Engineer: An arginine stands out on one of the target's helices, a positive charge in a stretch dotted with alanines and leucines. What protein is this, and how does the minibinder meet it?

The target sequence: MSDASVLRAATPRPELIRTLAATPELVEAMLLSASETSLDTAVPGEWSARVVTAHLRDDEFMVMRLRLERMLVEDAPALVPFDESAWAASRWTGRDTIDDLVADLRMQRAASLHILTRLSDADWVRLGTQPEIGTFDIHWWVEHWVRHDVNHLDQVATSLGLTR

The starting binder: MKEIKSPEDFLESLELTEEARDSGDQEALDKLSKAKKKYFKENPGAALDIIKALKEELKKGEK

In silico complex, binder last:
């Protein structure tokens, strides 16, 4: 497989890490201004803020960090697709208060940042494959992770009615 | 540690937080946490402004 087929990123790695560190702070800021019932308000066909925030918490260990950890120790592993809609529809909801969501997201993101801040230059270019994406390196994966965060941050704001 | 008064101050505080965590400086972590909470409390639109800026930055990278 040639290097020309590998998805790579250009965004500086420290910028990506800093943006990932912002996500729990931005979620907390939005959720602490909201009531528990407002977390369940949704535009038809969209996820509520509670569902989006729980998805960010769960995707962290189910997808984002798990794939990172496999890419660090395996040679170009075949990574498993994840059906986020199916997960969101069936997940356990016993830890979904505002306080639980914020605390758990912080804990999950801290675990991921602990790994990311220690990666060598050689680590950042390690590969993974996924049938719906193709072949990519960790740098691209972390940029994808940032895009996923930012899209969902916007989604939380929209679901809470904070955008104009 | 200086107060956080702008989105740029907030972003810098994230780097300082990681440095403090890596060095085990709990006093710095506590001061930074308080400063971040104060910033968002005193600036209720700041989270939205930061999210908007991040979205615009990501659109540039999609080419």
């Amino acid at each position: 497989m040639s290097d020309a087929s590998v998805l790579r990123a250009a965004t500086p790695r420290p910028e990506l890490i800093r943006t990932l560190a912002a996500t729990p702070e931005l979620v907390e800021a939005m959720l602490l201004s909201a009531s528990e019932t407002s977390l369940d308000t949704a535009v038809p066909g969209e996820w509520s803020a509670r569902v989006v925030t729980a998805h960010l918490r769960d995707d962290e260990f189910m997808v984002m960090r798990l794939r990172l950890e496999r890419m660090l120790v395996e040679d170009a592993p075949a990574l498993v697709p994840f059906d986020e809609s199916a997960w969101a529809a069936s997940r356990w909801t016993g830890r979904d208060t505002i306080d639980d969501l914020v605390a758990d997201l912080r804990m999950q993101r801290a675990a991921s940042l602990h790994i990311l801040t220690r990666l060598s230059d050689a680590d950042w270019v390690r590969l993974g494959t996924q049938p719906e994406i193709g072949t990519f390196d960790i740098h691209w994966w972390v940029e994808h992770w940032v895009r996923h965060d930012v899209n969902h941050l916007d989604q939380v704001a929209t679901s809470l009615g904070l955008t104009r | 540690m200086k107060e956080i008064k702008s989105p740029e101050d907030f972003l810098e505080s994230l780097e300082l937080t990681e440095e403090a965590r890596d060095s085990g400086d709990q006093e710095a972590l506590d001061k930074l946490s308080k400063a971040k909470k104060k910033y968002f409390k005193e600036n209720p639109g700041a989270a939205l402004d930061i999210i908007k800026a991040l979205k615009e930055e990501l659109k540039k990278g999609e080419k």

Analyst: It is a DinB-like domain-containing protein from Chloroflexota, and that arginine is Arg18. The binder's first helix lies against it, its second meets the target's Glu25, Leu26 and Ala29, and its third runs along the target's Val146 to Asp154. Every structure and outcome here is computed, not measured.

Engineer: Is the variant F40I/A47W/L48M/L58W a gain or a loss for binding?

Analyst: A large predicted loss. The binder's Phe40 originally covers the target's Leu26 and Ala29, Ala47 grazes that patch, Leu48 meets Leu162, and Leu58 rests on Val146, Arg147 and Val150. The variant has no reliable placement, so crowding by the tryptophans is only a guess.

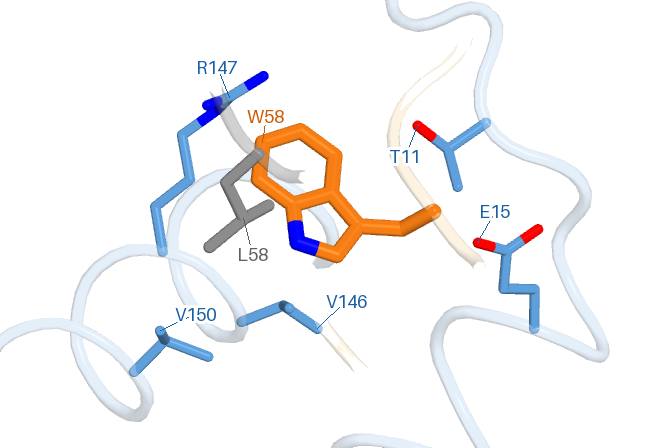
L58W, laid onto the earlier design's pose, near the target's Val146, Arg147 and Val150, with the old side chain gray, the new orange and target residues blue. Only one of the repeated predictions is pictured each time, with dashes for its possible hydrogen bonds; the description keeps to bonds found in a majority of the models.

Engineer: How does E15D/E18D/D22E/L54M rank against the best design so far?

Analyst: About level in the predictions, so it is not kept. The binder's positions 15 and 22 stay acidic and keep their salt bridges to the target's Arg18 and Arg118. Its Asp18 slips off the target's Leu113, while flexible Met54 adds the target's Leu26 to Thr19 and Val150.

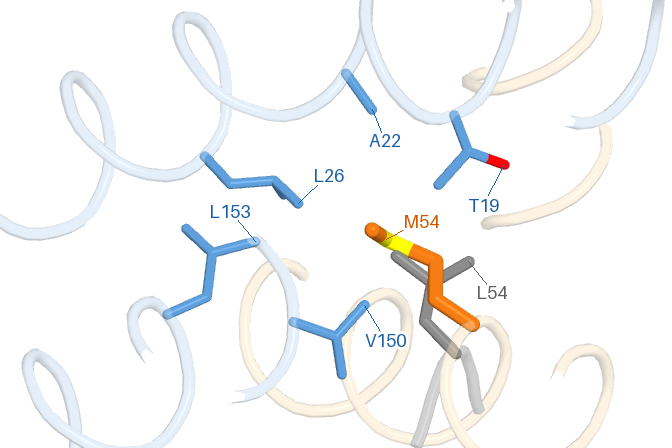
L54M among the target's Thr19, Leu26 and Val150.

Engineer: Is L11Q/L14I/E18K/I51V likely to gain or lose affinity?

Analyst: It is expected to lose affinity. The binder's positions 11 and 14 both let go of the target's Arg18, and Lys18 shifts from its Leu113 to Thr117. The binder's Val51 keeps the same partners. Lost packing around the arginine may be the cost, despite a new salt bridge from the binder's Asp49 to the target's Arg164.

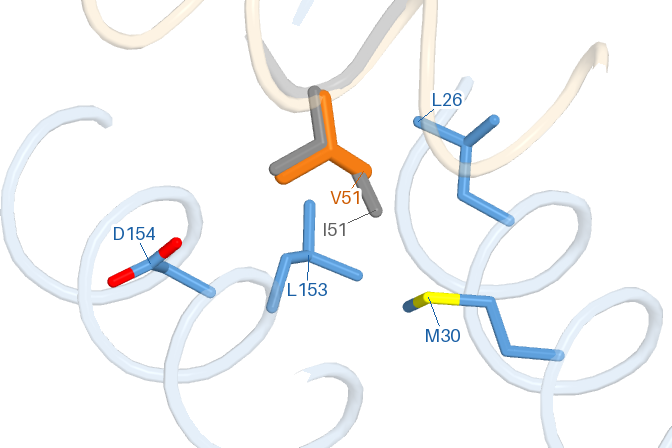
I51V near the target's Met30, Leu153 and Asp154.

Engineer: Is E15D/L54I likely to make the binder stickier?

Analyst: Yes, predicted stickier, and it becomes the best design so far. The binder's Asp15 still pairs with the target's Arg18. Branched Ile54 keeps the target's Thr19 but loses Val150, and the salt bridge to its Arg118 disappears. These contacts don't explain the gain.

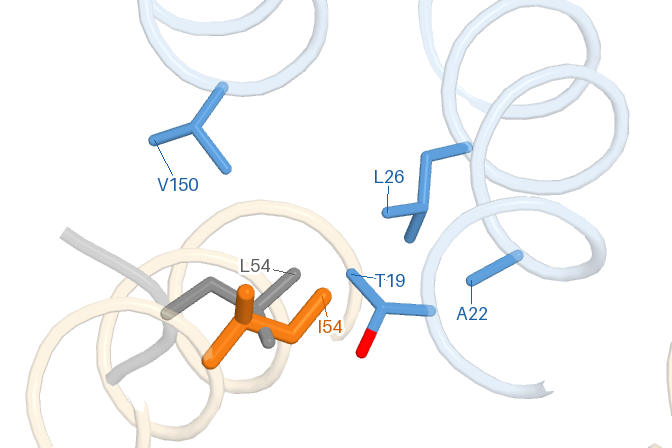
L54I beside the target's Thr19 and Val150.

Engineer: Does I54V/E62L help or hurt?

Analyst: The prediction is that it hurts. The binder's smaller Val54 still touches the target's Thr19, and Leu62 lies against Arg147 without the glutamate's salt bridge. Either the lost bulk or the lost charge could matter, and the returning bridge to the target's Arg118 doesn't compensate.

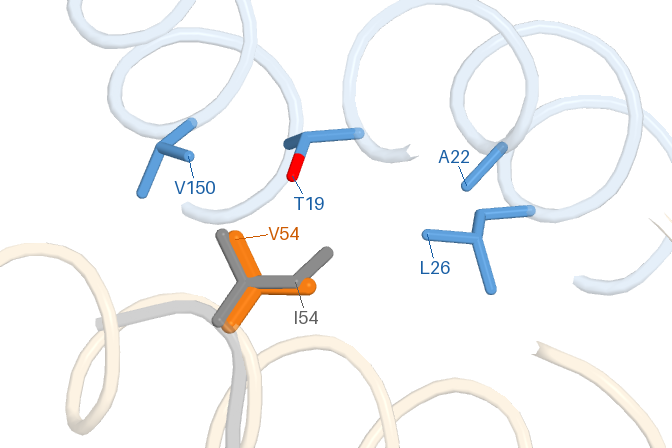
I54V beside the target's Thr19 and Val150.

Engineer: Would you call F10K/L58F a gain or a loss?

Analyst: A heavy computed loss. The binder's Phe10 had been against the target's Glu25, and Leu58 against Val146 and Arg147. Lysine might seem a natural partner for that glutamate, but no trustworthy pose emerges. Losing one aromatic ring or accommodating another could be the trouble.

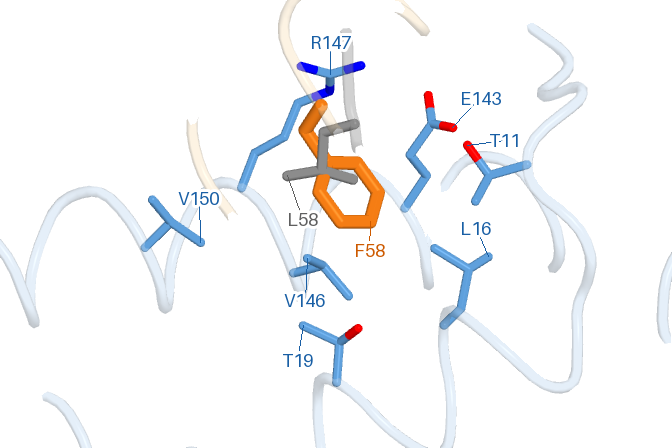
L58F near the target's Val146, Arg147 and Val150.

Engineer: Where does F40Y/L48Y/I51A/I54R rank?

Analyst: Far below the best design so far in predicted binding, with its position on the target uncertain. The binder's Ile51 had packed against the target's Met30 and Leu153, and Ile54 against Thr19. Shrinking one and charging the other plausibly spoils a nonpolar core, though the two tyrosines may contribute.

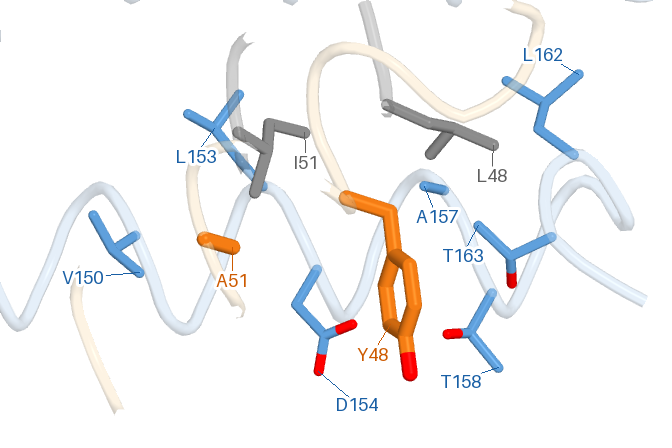
L48Y and I51A near the target's Leu153, Asp154 and Leu162.

Engineer: Should E57K/E62R gain or lose affinity?

Analyst: Likely neither; predicted affinity holds, and the variant is set aside. The binder's Lys57 withdraws from the target's Glu15, ending an acid-acid encounter. Its Arg62 turns the salt bridge with the target's Arg147 into a like-charge contact. The two effects may cancel, or both may be small.

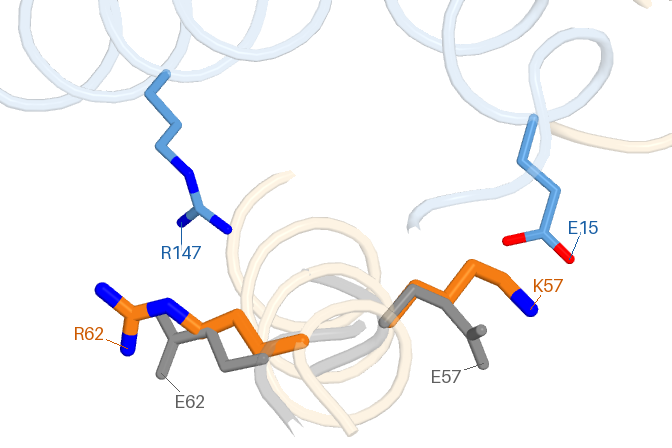
E57K and E62R with the target's Glu15 and Arg147.

Engineer: Would L11V/A47I/L48D/E57R make it stickier?

Analyst: No, it is modelled as much less sticky. The binder's Ile47 gains packing on the target's Ala29 and Met30, Arg57 pairs with its Glu15, and Val11 remains marginal. But the binder's Asp48 abandons the target's Leu162 and sits near Asp154. Despite a hydrogen bond to the target's Arg164 backbone, trading nonpolar contact for repulsion is the likeliest cost.

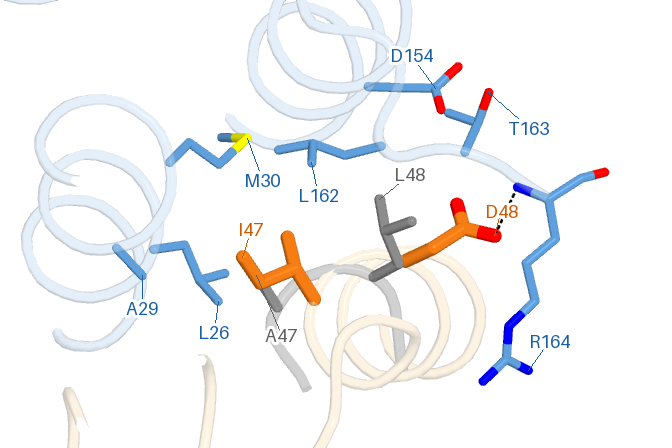
L48D and A47I near the target's Met30, Asp154 and Leu162.

Engineer: Does F10R/F40Y/K55H/L58K help or hurt?

Analyst: It hurts badly in the predictions, leaving no dependable pose. The binder's Lys55 had paired with the target's Asp154, which mostly neutral histidine would do poorly. Lysine at binder position 58 would also bring positive charge toward the target's Arg147. The blame can't be divided among the substitutions.

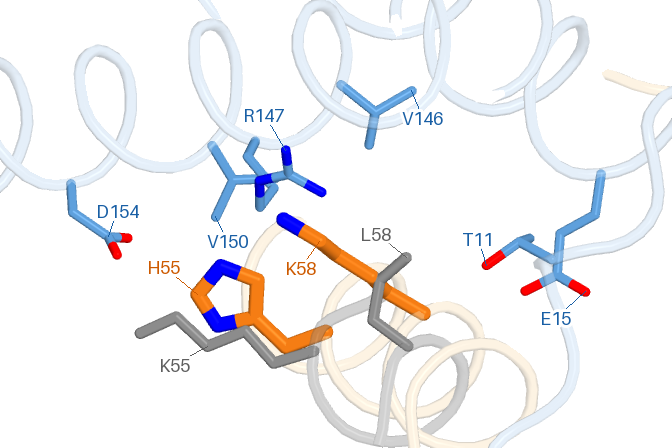
L58K and K55H near the target's Arg147, Val150 and Asp154.

Engineer: Is L48N/L58A a gain or a loss?

Analyst: A predicted loss. The binder's Asn48 only brushes the target's Leu162 and Thr163, and Ala58 leaves Val146 and hardly reaches Arg147. The binder's Glu62 also loses its salt bridge. Both leucines probably supply nonpolar surface that these smaller residues cannot.

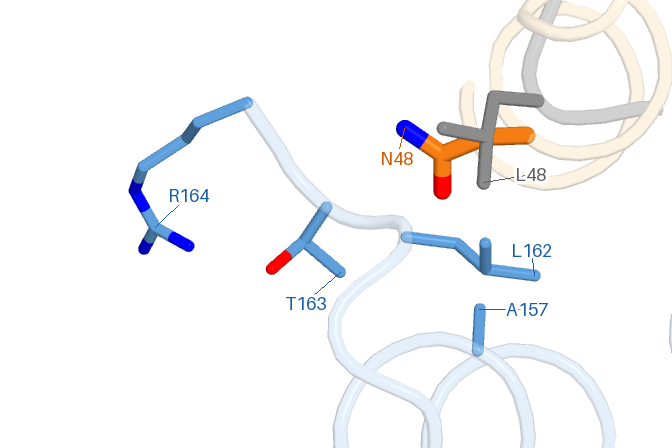
L48N near the target's Ala157, Leu162 and Thr163.

Engineer: How does K36R/I50V rank?

Analyst: Higher by prediction, making it the best design so far. The binder's Arg36 keeps the salt bridge to the target's Glu25, Val50 stays on its Leu26, and the binder's Phe40 now reaches that glutamate too. Arginine's broad charged group may hold the carboxylate better, but neither substitution is seen alone.

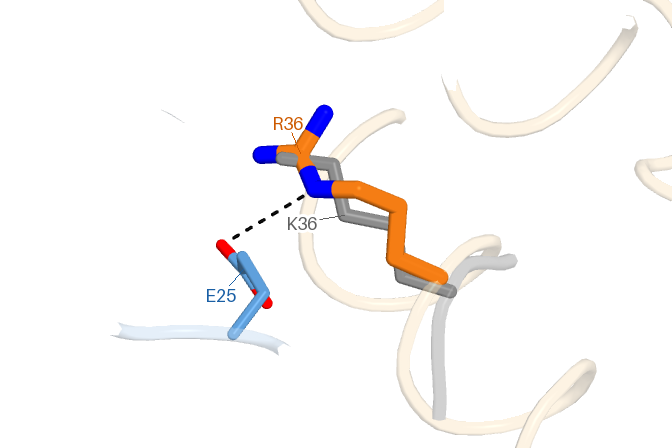
K36R beside the target's Glu25.

Engineer: Is E18L/E57R/G61L/E62S likely to gain or lose affinity?

Analyst: It is expected to gain, and it is carried forward. The binder's Leu18 moves from the target's Thr117 onto Ile17, and Leu61 packs against its Pro12 and Glu15, where glycine offered almost nothing. The binder's Arg57 turns repulsion from that glutamate into a salt bridge, though near the target's Arg18. Together these seem to outweigh the bridge to the target's Arg147 that the binder's Ser62 gives up.

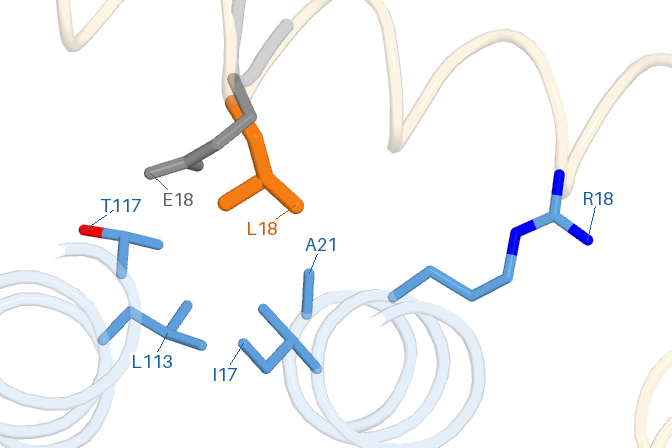
E18L near the target's Ile17, Leu113 and Thr117.

Engineer: Is L14W/R57M any stickier?

Analyst: No, predicted binding is essentially unchanged, and it is not adopted. The binder's Trp14 spreads beyond the target's Ala21 and Ala22 to Arg18 and Glu25. Its Met57 touches the target's Glu15, shedding both the salt bridge and the nearby repulsion. There seems to be room for a ring at position 14, without net benefit in this pairing.

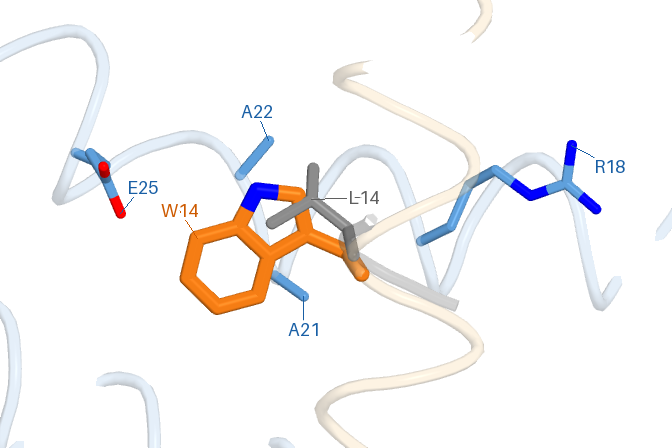
L14W over the target's Arg18, Ala21, Ala22 and Glu25.

Engineer: Does L14P/L48I help or hurt?

Analyst: It is predicted to hurt. The binder's Ile48 still meets the target's Leu162, while Pro14 trades its Ala22 for Arg18, and the salt bridge to its Arg118 is lost. Proline lacks the backbone NH a helix needs, so a disturbed first helix is a reasonable suspicion.

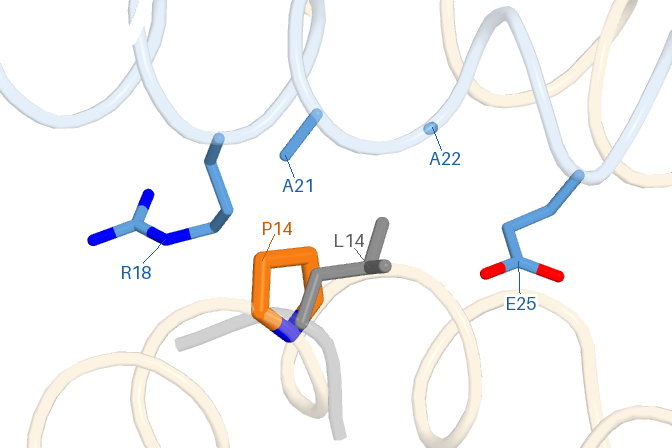
L14P near the target's Arg18, Ala21 and Ala22.

Engineer: Gain or loss for R36L/L58E?

Analyst: A computed loss. The binder's Leu36 touches the target's Glu25 but cannot pair with its charge. Its Glu58 gives up firm packing on the target's Val146 and forms no salt bridge with Arg147. Each position appears to get the chemistry the other needs.

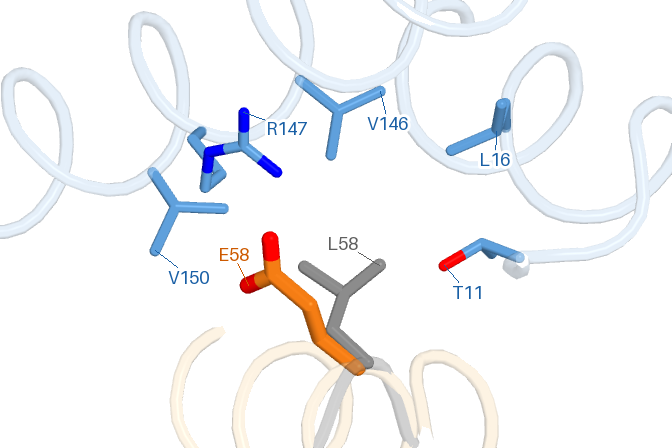
L58E near the target's Val146, Arg147 and Val150.

Engineer: Where does D22Q/F40V stand against the best design so far?

Analyst: Roughly level in predicted binding, so it is not retained. The binder's Gln22 replaces the salt bridge to the target's Arg118 with a hydrogen bond to the Thr117 backbone. Its Val40 keeps the target's Ala29 but loses Glu25 and Leu26. Neither the bridge nor the ring looks indispensable.

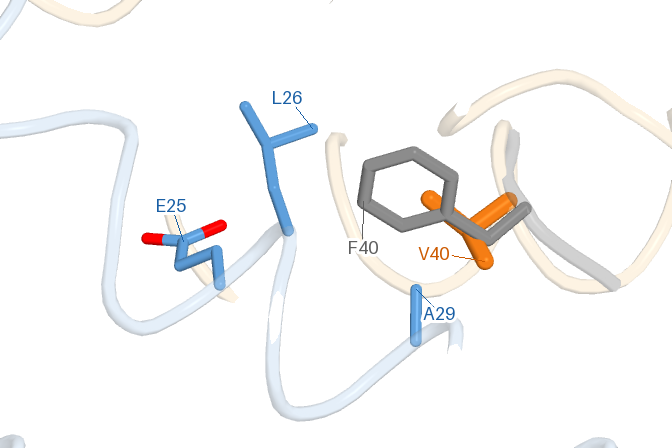
F40V near the target's Glu25, Leu26 and Ala29.

Engineer: Would L18S/I54F gain or lose affinity?

Analyst: A large drop is expected. The binder's Ser18 leaves the target's Ile17. Its Phe54 adds the target's Ala22 and Leu26 to Thr19, yet the binder's Phe10, Leu14 and Asp22 all lose contacts. The ring may wedge the first helix away, or that helix may miss its leucine.

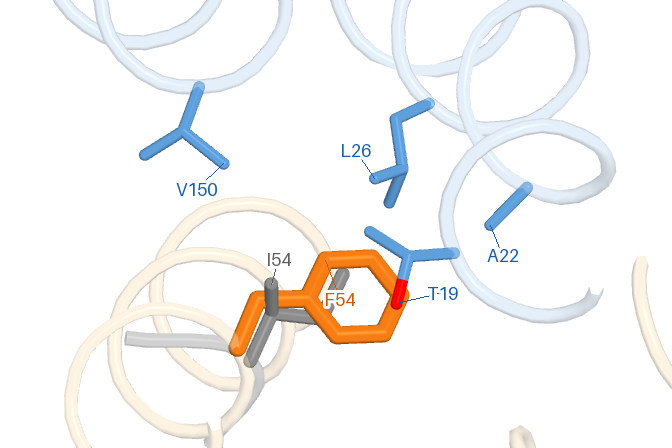
I54F among the target's Thr19, Ala22 and Leu26.

Engineer: Which design is best overall?

Analyst: The one carrying E15D/E18L/K36R/I50V/L54I/E57R/G61L/E62S. It is predicted to bind far better than the start, with a confidently modelled interface.

Its sequence: MKEIKSPEDFLESLDLTLEARDSGDQEALDKLSKARKKYFKENPGAALDVIKAIKERLKKLSK

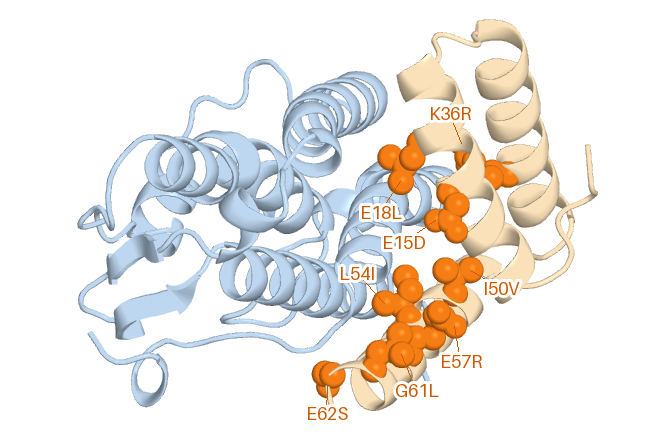
The final complex, target pale blue and binder pale orange, with side chains that differ from the start as orange spheres.

Engineer: What does this target want from a binder?

Analyst: Substitutions always come in groups, so single positions are inferences. The predictions favor medium aliphatic side chains along the binder's third helix: Leu48 on the target's Leu162, Val50 on Leu26, Ile51 on Met30 and Leu153, Ile54 on Thr19, Leu58 on Val146, and Leu61 on Pro12. On the first helix they favor the binder's Phe10 and Leu14 over the target's Ala22, and Leu18 on its Ile17.

Around that packing, they favor matched charges: the binder's Asp15 with the target's Arg18, Arg36 with Glu25, and Lys55 with Asp154. Binder positions 22, 57 and 62 look more forgiving. The predictions argue against aromatic or charged residues at binder positions 54 and 58, small polar or acidic ones at 48, positive charge at 10, and proline within the first helix.